Mutating a nanobody against methionine--tRNA ligase

The target is a bacterial methionine--tRNA ligase, possibly a single domain of it: MSEAGKTEPVVPHPPTPPAAPAQAAQATIEDFQRLAFRVGIITAAADHPNADRLLVLTVDIGEGQPRQVVAGIRGSYEAASLVGKHVVVVANLKPAMLRGVESQGMVLAASDGTSLVLVSPEKPVPAGRPVK

The starting nanobody, numbered sequentially like the target, is: QVQLVESGGGLVQAGGSLRLSCAASGFTVSSYQMRWYRQAPGKEREWVAAISSGSGRTYYADSVKGRFTISRDNAKNTVYLQMNSLKPEDTAVYYCNVHISPTKGELINYWGQGTQVTVSA

Predicted complex (target, then binder):
Amino acid sequence: MSEAGKTEPVVPHPPTPPAAPAQAAQATIEDFQRLAFRVGIITAAADHPNADRLLVLTVDIGEGQPRQVVAGIRGSYEAASLVGKHVVVVANLKPAMLRGVESQGMVLAASDGTSLVLVSPEKPVPAGRPVK
Amino acid sequence: QVQLVESGGGLVQAGGSLRLSCAASGFTVSSYQMRWYRQAPGKEREWVAAISSGSGRTYYADSVKGRFTISRDNAKNTVYLQMNSLKPEDTAVYYCNVHISPTKGELINYWGQGTQVTVSA
Repeated sequence: MSEAGKTEPVVPHPPTPPAAPAQAAQATIEDFQRLAFRVGIITAAADHPNADRLLVLTVDIGEGQPRQVVAGIRGSYEAASLVGKHVVVVANLKPAMLRGVESQGMVLAASDGTSLVLVSPEKPVPAGRPVK
Repeated sequence: QVQLVESGGGLVQAGGSLRLSCAASGFTVSSYQMRWYRQAPGKEREWVAAISSGSGRTYYADSVKGRFTISRDNAKNTVYLQMNSLKPEDTAVYYCNVHISPTKGELINYWGQGTQVTVSA
């Protein structure tokens, strides 16, 4: 089912604003607080059935039933190596279909310029705890 | 011993209808997201439709929205793809697909053997 194009266009159109000031890149604390970040633990992972760059993860975020999350980290991680890893999940995104697999959140990753590296709590934190 | 067996394909004129079946064994279809993909000769496999675990929310590729309907019959452990208003560009082998977690730490991808759909002008 197509999102109604999301009601906030991101694509620039004529007449686009002039070169954005530094303030256009700034977010408010209220903007940040609209997202629900949670600690998750990856409980299983597999290659995506129809996309070479995607993995399908099952992620425990303390809800009693794990989430399915699709992540573009296949070139940086093997699925088998992910089980047990702690991650940061954006938990309140609308579900999205990614080449046929439903994704019920987003795991955060940082780029080191050549590979993606998962963002994780430095010390053990139970699944489902908030990240602020 | 997970198995997916597609059936119901055939030759049909443009504008016609077909219903595909995916009979599943070794797992319960309502417990997993079930998917249909298709592959035309010389083209990459593409996603067609999906039905979510539990609630059975349905999803469709843009090219088939309004024409195709995915459903399931839990008593028969079978997923269906009702294809209406068929077009020649719907010609493909149609595959049923699922990811199953048989044990903690594993997630295994299963495909059926496919069923051929041919839509003539």

All structures and binding outcomes here are computational predictions, not measurements.

1. The nanobody receives Ser53→Arg in CDR2 and Gly105→Asn in CDR3, and computed binding goes up. Ser53 has no stable contact, whereas arginine reaches the backbone of target Pro66 with a hydrogen bond. Asn105 trades glycine's backbone bond to target Thr43 for light contact with Thr43, Ala44 and Val83. Arginine plausibly supplies the gain, though neither mutation is tested alone. Both are carried forward.

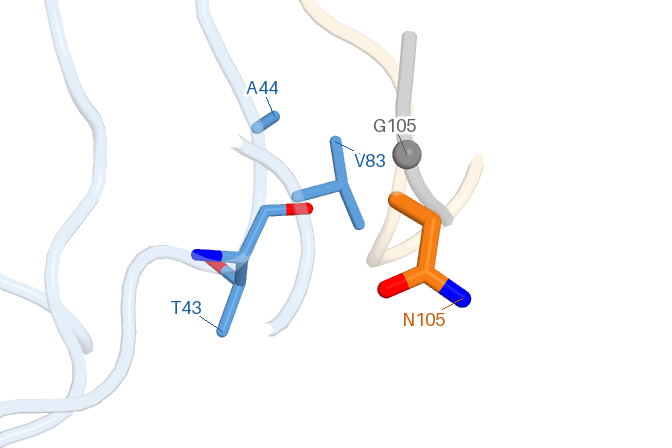
Gly105→Asn beside Thr43, Ala44 and Val83, with the old side chain gray, the new one orange and target residues blue. Throughout, dashed lines are the polar contacts of just the one model drawn; the text follows the consensus of the predictions, so the two can differ.

2. With Ser52→Gln in CDR2, predicted binding is weaker. Glutamine keeps serine's hydrogen bond to target Glu102, but the nanobody's Arg53 and Tyr59 lose theirs to target Pro66 and Glu102. New framework bonds to target Pro49 and Asn50 apparently do not compensate. The longer side chain may shift its neighbors, and serine stays.

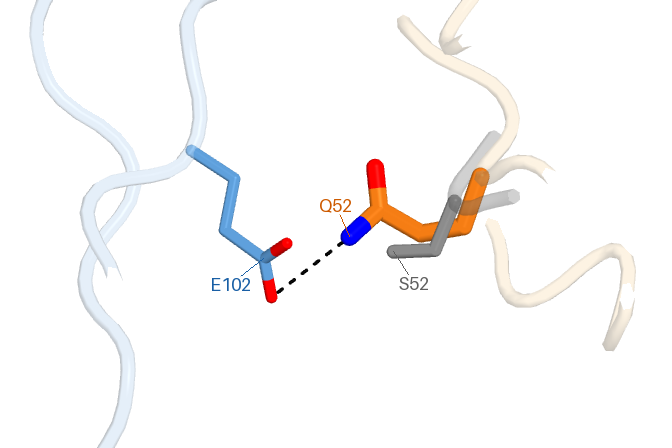
Ser52→Gln beside target Glu102.

3. Arg53→Lys in CDR2 with Asn109→Tyr in CDR3 is predicted to bind far worse, and both are discarded. No reliable complex emerges, so only the old contacts can guide us. Lysine keeps the charge but may miss arginine's bond to target Pro66, while tyrosine adds bulk where asparagine only brushes target Pro49.

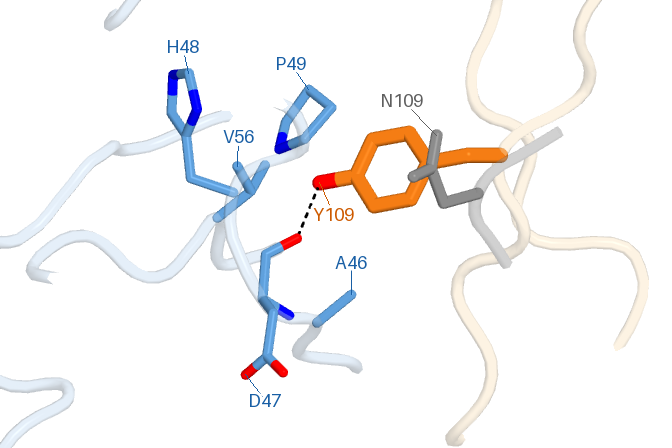
Asn109→Tyr near target Asp47, Pro49 and Val56.

4. Arg35→Trp in CDR1 makes predicted affinity fall sharply, leaving the binding arrangement uncertain. Arginine donates a hydrogen bond to the backbone of target Gly100 and lies against Val101. A rigid indole probably cannot reproduce that combination of reach and packing. This single mutation shows that position 35 matters, and arginine remains.

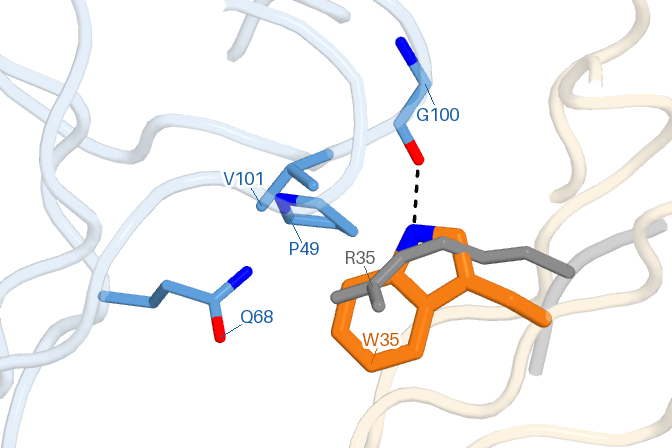
Arg35→Trp near target Gly100 and Val101.

5. Ser52→Tyr in CDR2 and Asn109→Asp in CDR3 give a much poorer predicted binder, without a dependable structure. Tyrosine may be too large to take over serine's bond to target Glu102, and aspartate brings negative charge near target Pro49. Their effects cannot be separated, and neither is kept.

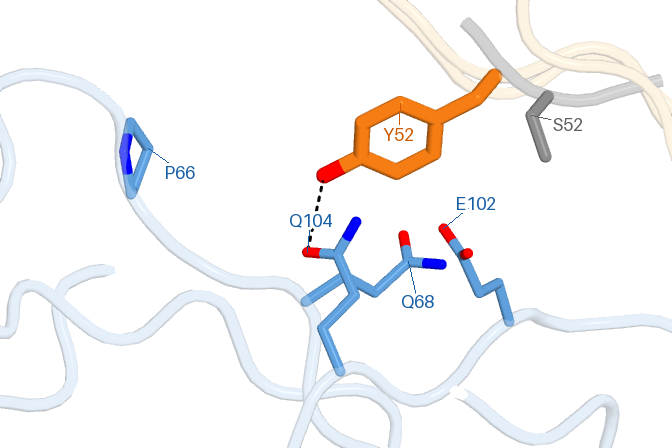
Ser52→Tyr near target Gln68, Glu102 and Gln104.

6. After the CDR3 mutations Leu107→Tyr and Asn109→Met, computed binding goes down steeply, and the pair is dropped. Leucine fits against target Ala45, Ala46, Val56 and Thr58, a largely nonpolar patch that tyrosine might overfill. Methionine replaces a marginal contact with target Pro49, but the complex is too uncertain to show what either newcomer does.

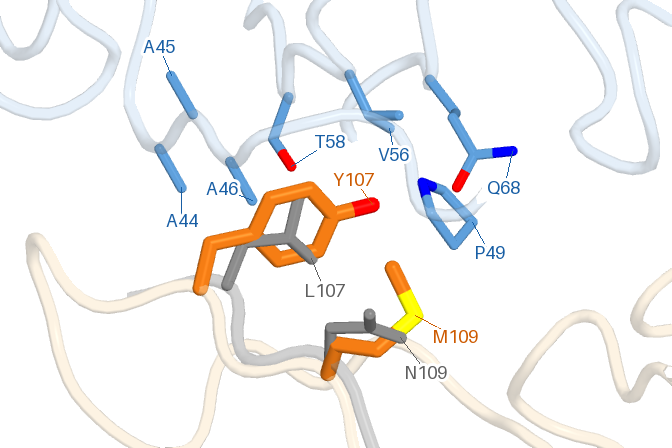
Leu107→Tyr and Asn109→Met near target Ala45, Ala46, Pro49 and Val56.

7. Arg35→Glu, Tyr59→Phe and Leu107→Val, one in each CDR, make predicted binding far weaker. No placement is trustworthy, and each mutation could contribute. Glutamate cannot donate arginine's bond to target Gly100. Phenylalanine could still cover target Met97 but lacks the hydroxyl that bonds to Glu102, and valine has less reach than leucine. None is retained.

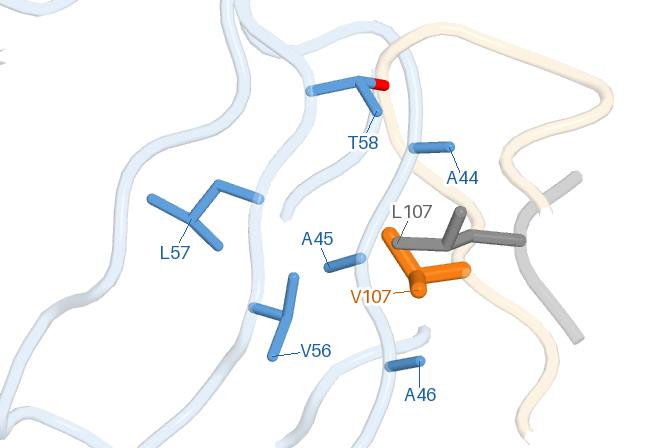
Leu107→Val overlaid on the earlier design's pose, near target Ala45, Ala46, Val56 and Thr58.

8. Combining Arg35→His, Arg53→Met and Leu107→Ile, again across the three CDRs, lowers predicted affinity greatly and yields no convincing complex. The arginines' bonds to target Gly100 and Pro66 are both at risk, since histidine is short and methionine's side chain has no donor. Isoleucine branches differently from leucine and may pack less well. All are set aside.

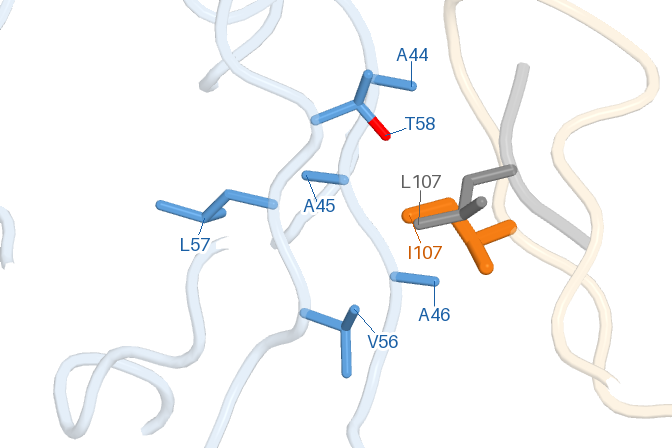
Leu107→Ile near target Ala45, Ala46, Val56 and Thr58.

9. With Tyr59→Arg in CDR2 and Asn97→Gly in CDR3, the nanobody is predicted to bind much worse, and its position is unresolved. Arginine could in principle pair with target Glu102, but it removes the ring resting on target Met97. Glycine removes the side chain touching target Pro49. The best design so far stands.

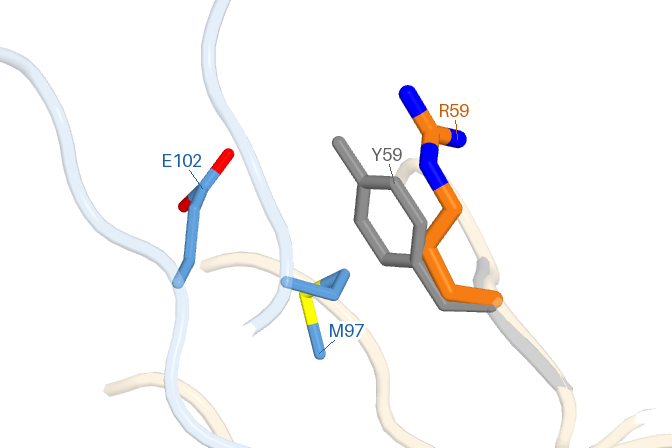
Tyr59→Arg superimposed on the earlier design's pose, beside target Met97 and Glu102.

10. Arg35→Lys in CDR1 plus His99→Trp in CDR3 sends computed binding far down, with no credible complex, so both are dropped. Histidine bonds to the backbone of target Asp47 and packs against Pro49, a fit that a larger ring might spoil. Lysine preserves charge but lacks the flat guanidinium group that arginine offers target Gly100.

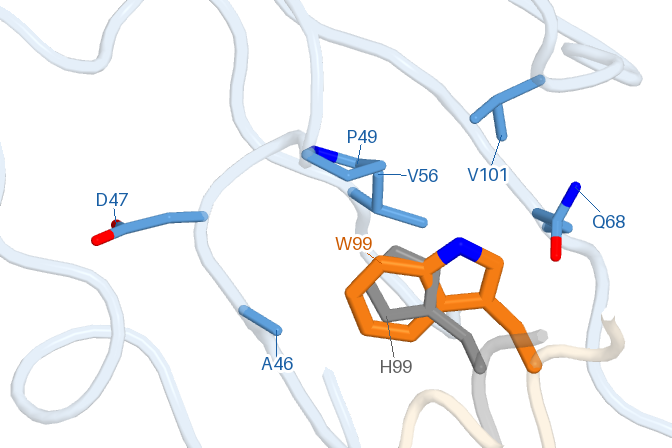
His99→Trp near target Asp47, Pro49 and Val56.

11. With Gln33→Glu in CDR1, predicted affinity rises. Glutamine bonds to the backbones of target Gly100 and Glu102. Glutamate keeps the latter bond and exchanges the former for one to target Gln68, whose amide is a good donor for a carboxylate. That may outweigh both the nearby like charge of Glu102 and the loss of its bond to nanobody Ser52. Glu33 joins the best design so far.

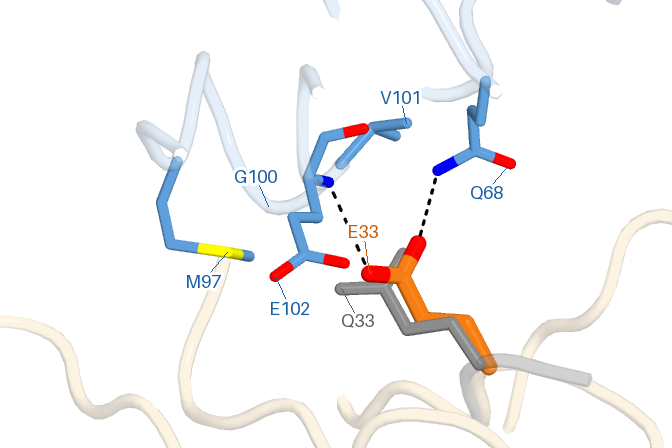
Gln33→Glu among target Gln68, Gly100 and Glu102.

12. Lys104→Arg in CDR3 leaves predicted binding essentially unchanged. Both side chains are long and positive, and both merely graze target Thr43 and Ala44, so the exchange probably has little to act on. Lysine stays.

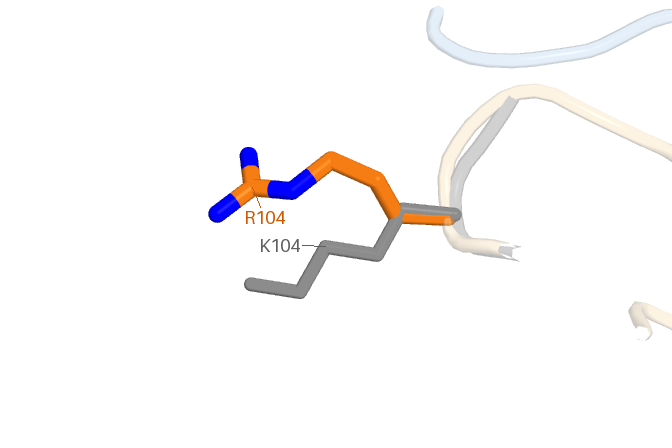
Lys104→Arg, with no target residue near enough to draw.

13. His99→Met in CDR3 gives a poorer predicted binder. Methionine packs against target Pro49 and Val56 but loses histidine's bond to the Asp47 backbone. Nanobody Asn109 picks up a bond to that backbone, and nanobody Arg35 and Trp47 also gain contacts, without making up the difference. A compact polar ring seems to suit this spot, so histidine remains.

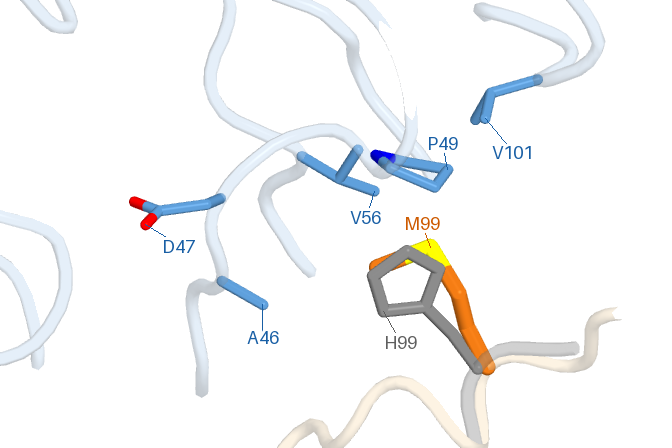
His99→Met beside target Asp47, Pro49 and Val56.

14. Tyr59→His in CDR2 together with Leu107→Tyr in CDR3 weakens predicted binding severely, and neither is adopted. The complex is again uncertain. Histidine may be too short to span target Met97 and Glu102 as Tyr59 does, while the new tyrosine risks crowding the patch around target Val56, as in step 6.

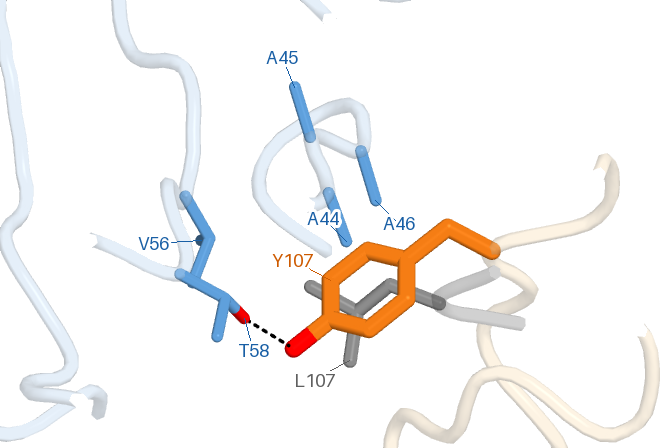
Leu107→Tyr near target Ala45, Ala46, Val56 and Thr58.

15. For Arg57→Gly in CDR2 with Lys104→Thr and Asn105→Thr in CDR3, predicted affinity falls a long way. Asn105 has by now formed a bond to the backbone of target Thr43, which threonine exchanges for packing on Val83. Position 57 has no lasting contact either way, and 104 stays peripheral. The contacts hardly explain so large a drop, though losing positive charge might contribute. All three are discarded.

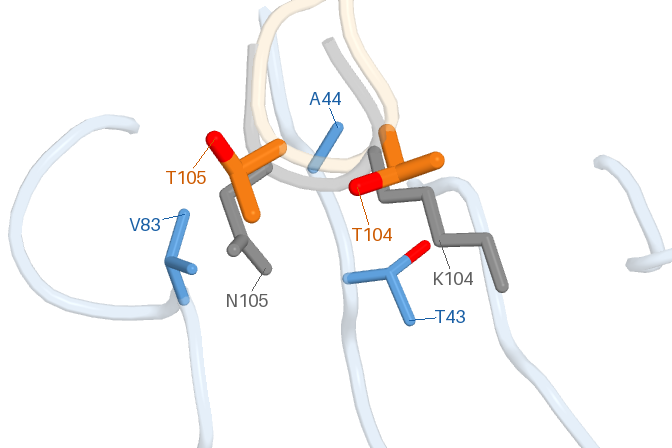
Asn105→Thr and Lys104→Thr near target Thr43, Ala44 and Val83.

16. With Ser52→Thr in CDR2 and Ile100→Val and Ser101→Gln in CDR3, predicted binding is stronger. Glutamine hydrogen-bonds to target Thr58, where the shorter serine makes no consistent contact. Position 52 still only skims target Glu102, and position 100 remains without a partner. The new bond is a plausible cause, but it is not isolated. All three are carried forward.

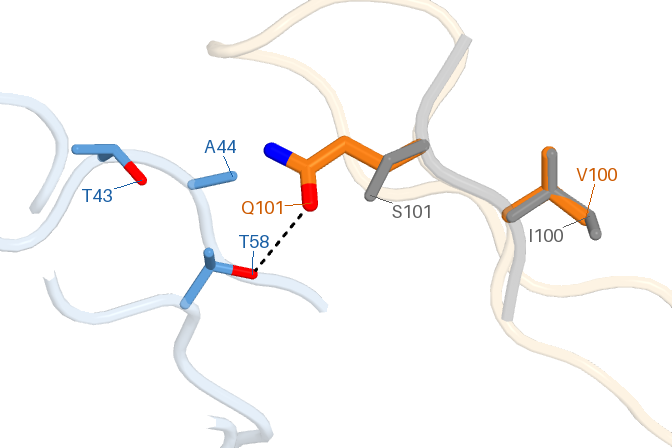
Ser101→Gln and Ile100→Val near target Thr43, Ala44 and Thr58.

17. Asn97→Ser in CDR3 is predicted to bind far worse. Asparagine packs against target Pro49, and serine loses that contact. New packing by nanobody Ala50 and Thr52 on target Met97 and Glu102 does not rescue it. The position seems to need asparagine's reach, consistent with step 9, and asparagine is retained.

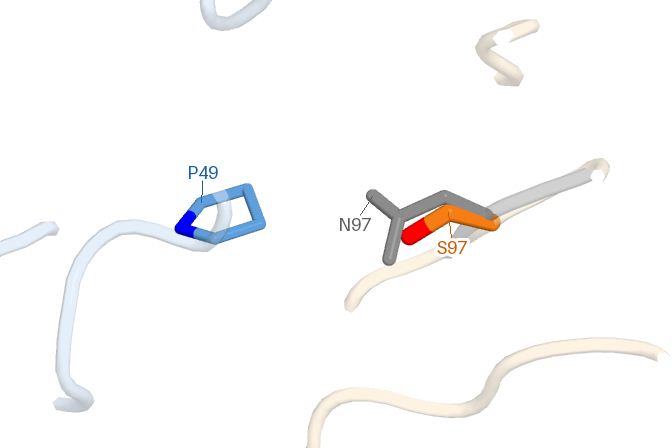
Asn97→Ser beside target Pro49.

18. Under Arg35→Ile, Tyr59→His and Asn97→Gly, one in each CDR, computed binding goes down heavily, and no reliable structure results. Isoleucine's side chain cannot bond to target Gly100, histidine may weaken contact with target Met97 and Glu102, and glycine offers no side chain to target Pro49. None is kept.

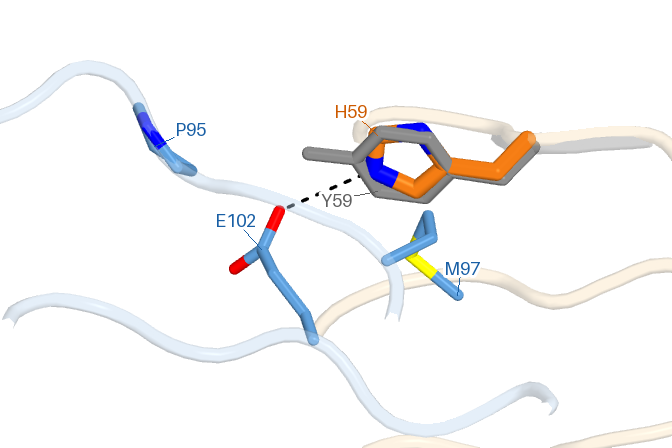
Tyr59→His near target Pro95, Met97 and Glu102.

The best design overall comes from step 16 and carries Gln33→Glu, Ser52→Thr, Ser53→Arg, Ile100→Val, Ser101→Gln and Gly105→Asn. It is predicted to bind far better than the starting nanobody, with a confidently modelled interface: QVQLVESGGGLVQAGGSLRLSCAASGFTVSSYEMRWYRQAPGKEREWVAAITRGSGRTYYADSVKGRFTISRDNAKNTVYLQMNSLKPEDTAVYYCNVHVQPTKNELINYWGQGTQVTVSA

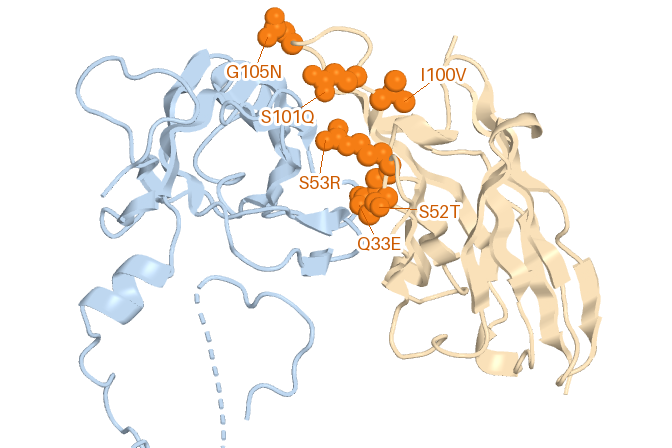
The final complex, with the target pale blue, the nanobody pale orange and side chains that differ from the start as orange spheres.

The predictions favor polar side chains that reach the target's exposed backbone: Arg35 to Gly100, His99 to Asp47, Arg53 to Pro66 and Asn105 to Thr43. They also favor nanobody Glu33 and Gln101 as partners for target Gln68 and Thr58. Target Glu102 takes a hydrogen bond from nanobody Tyr59 and, in the final model, a salt bridge from nanobody Arg57.

For packing, the predictions favor nanobody Asn97 against target Pro49, Tyr59's ring on target Met97, and Leu107 on target Ala45, Ala46 and Val56. The nanobody's framework residues Tyr37, Arg45, Trp47 and Trp111, never mutated here, hold the target loops around Pro49 and Arg99.

Single mutations argue against tryptophan at nanobody position 35, glutamine at 52, serine at 97 and methionine at 99. Replacing Tyr59 or Leu107 also looks unfavorable, although that evidence comes only from combined mutations.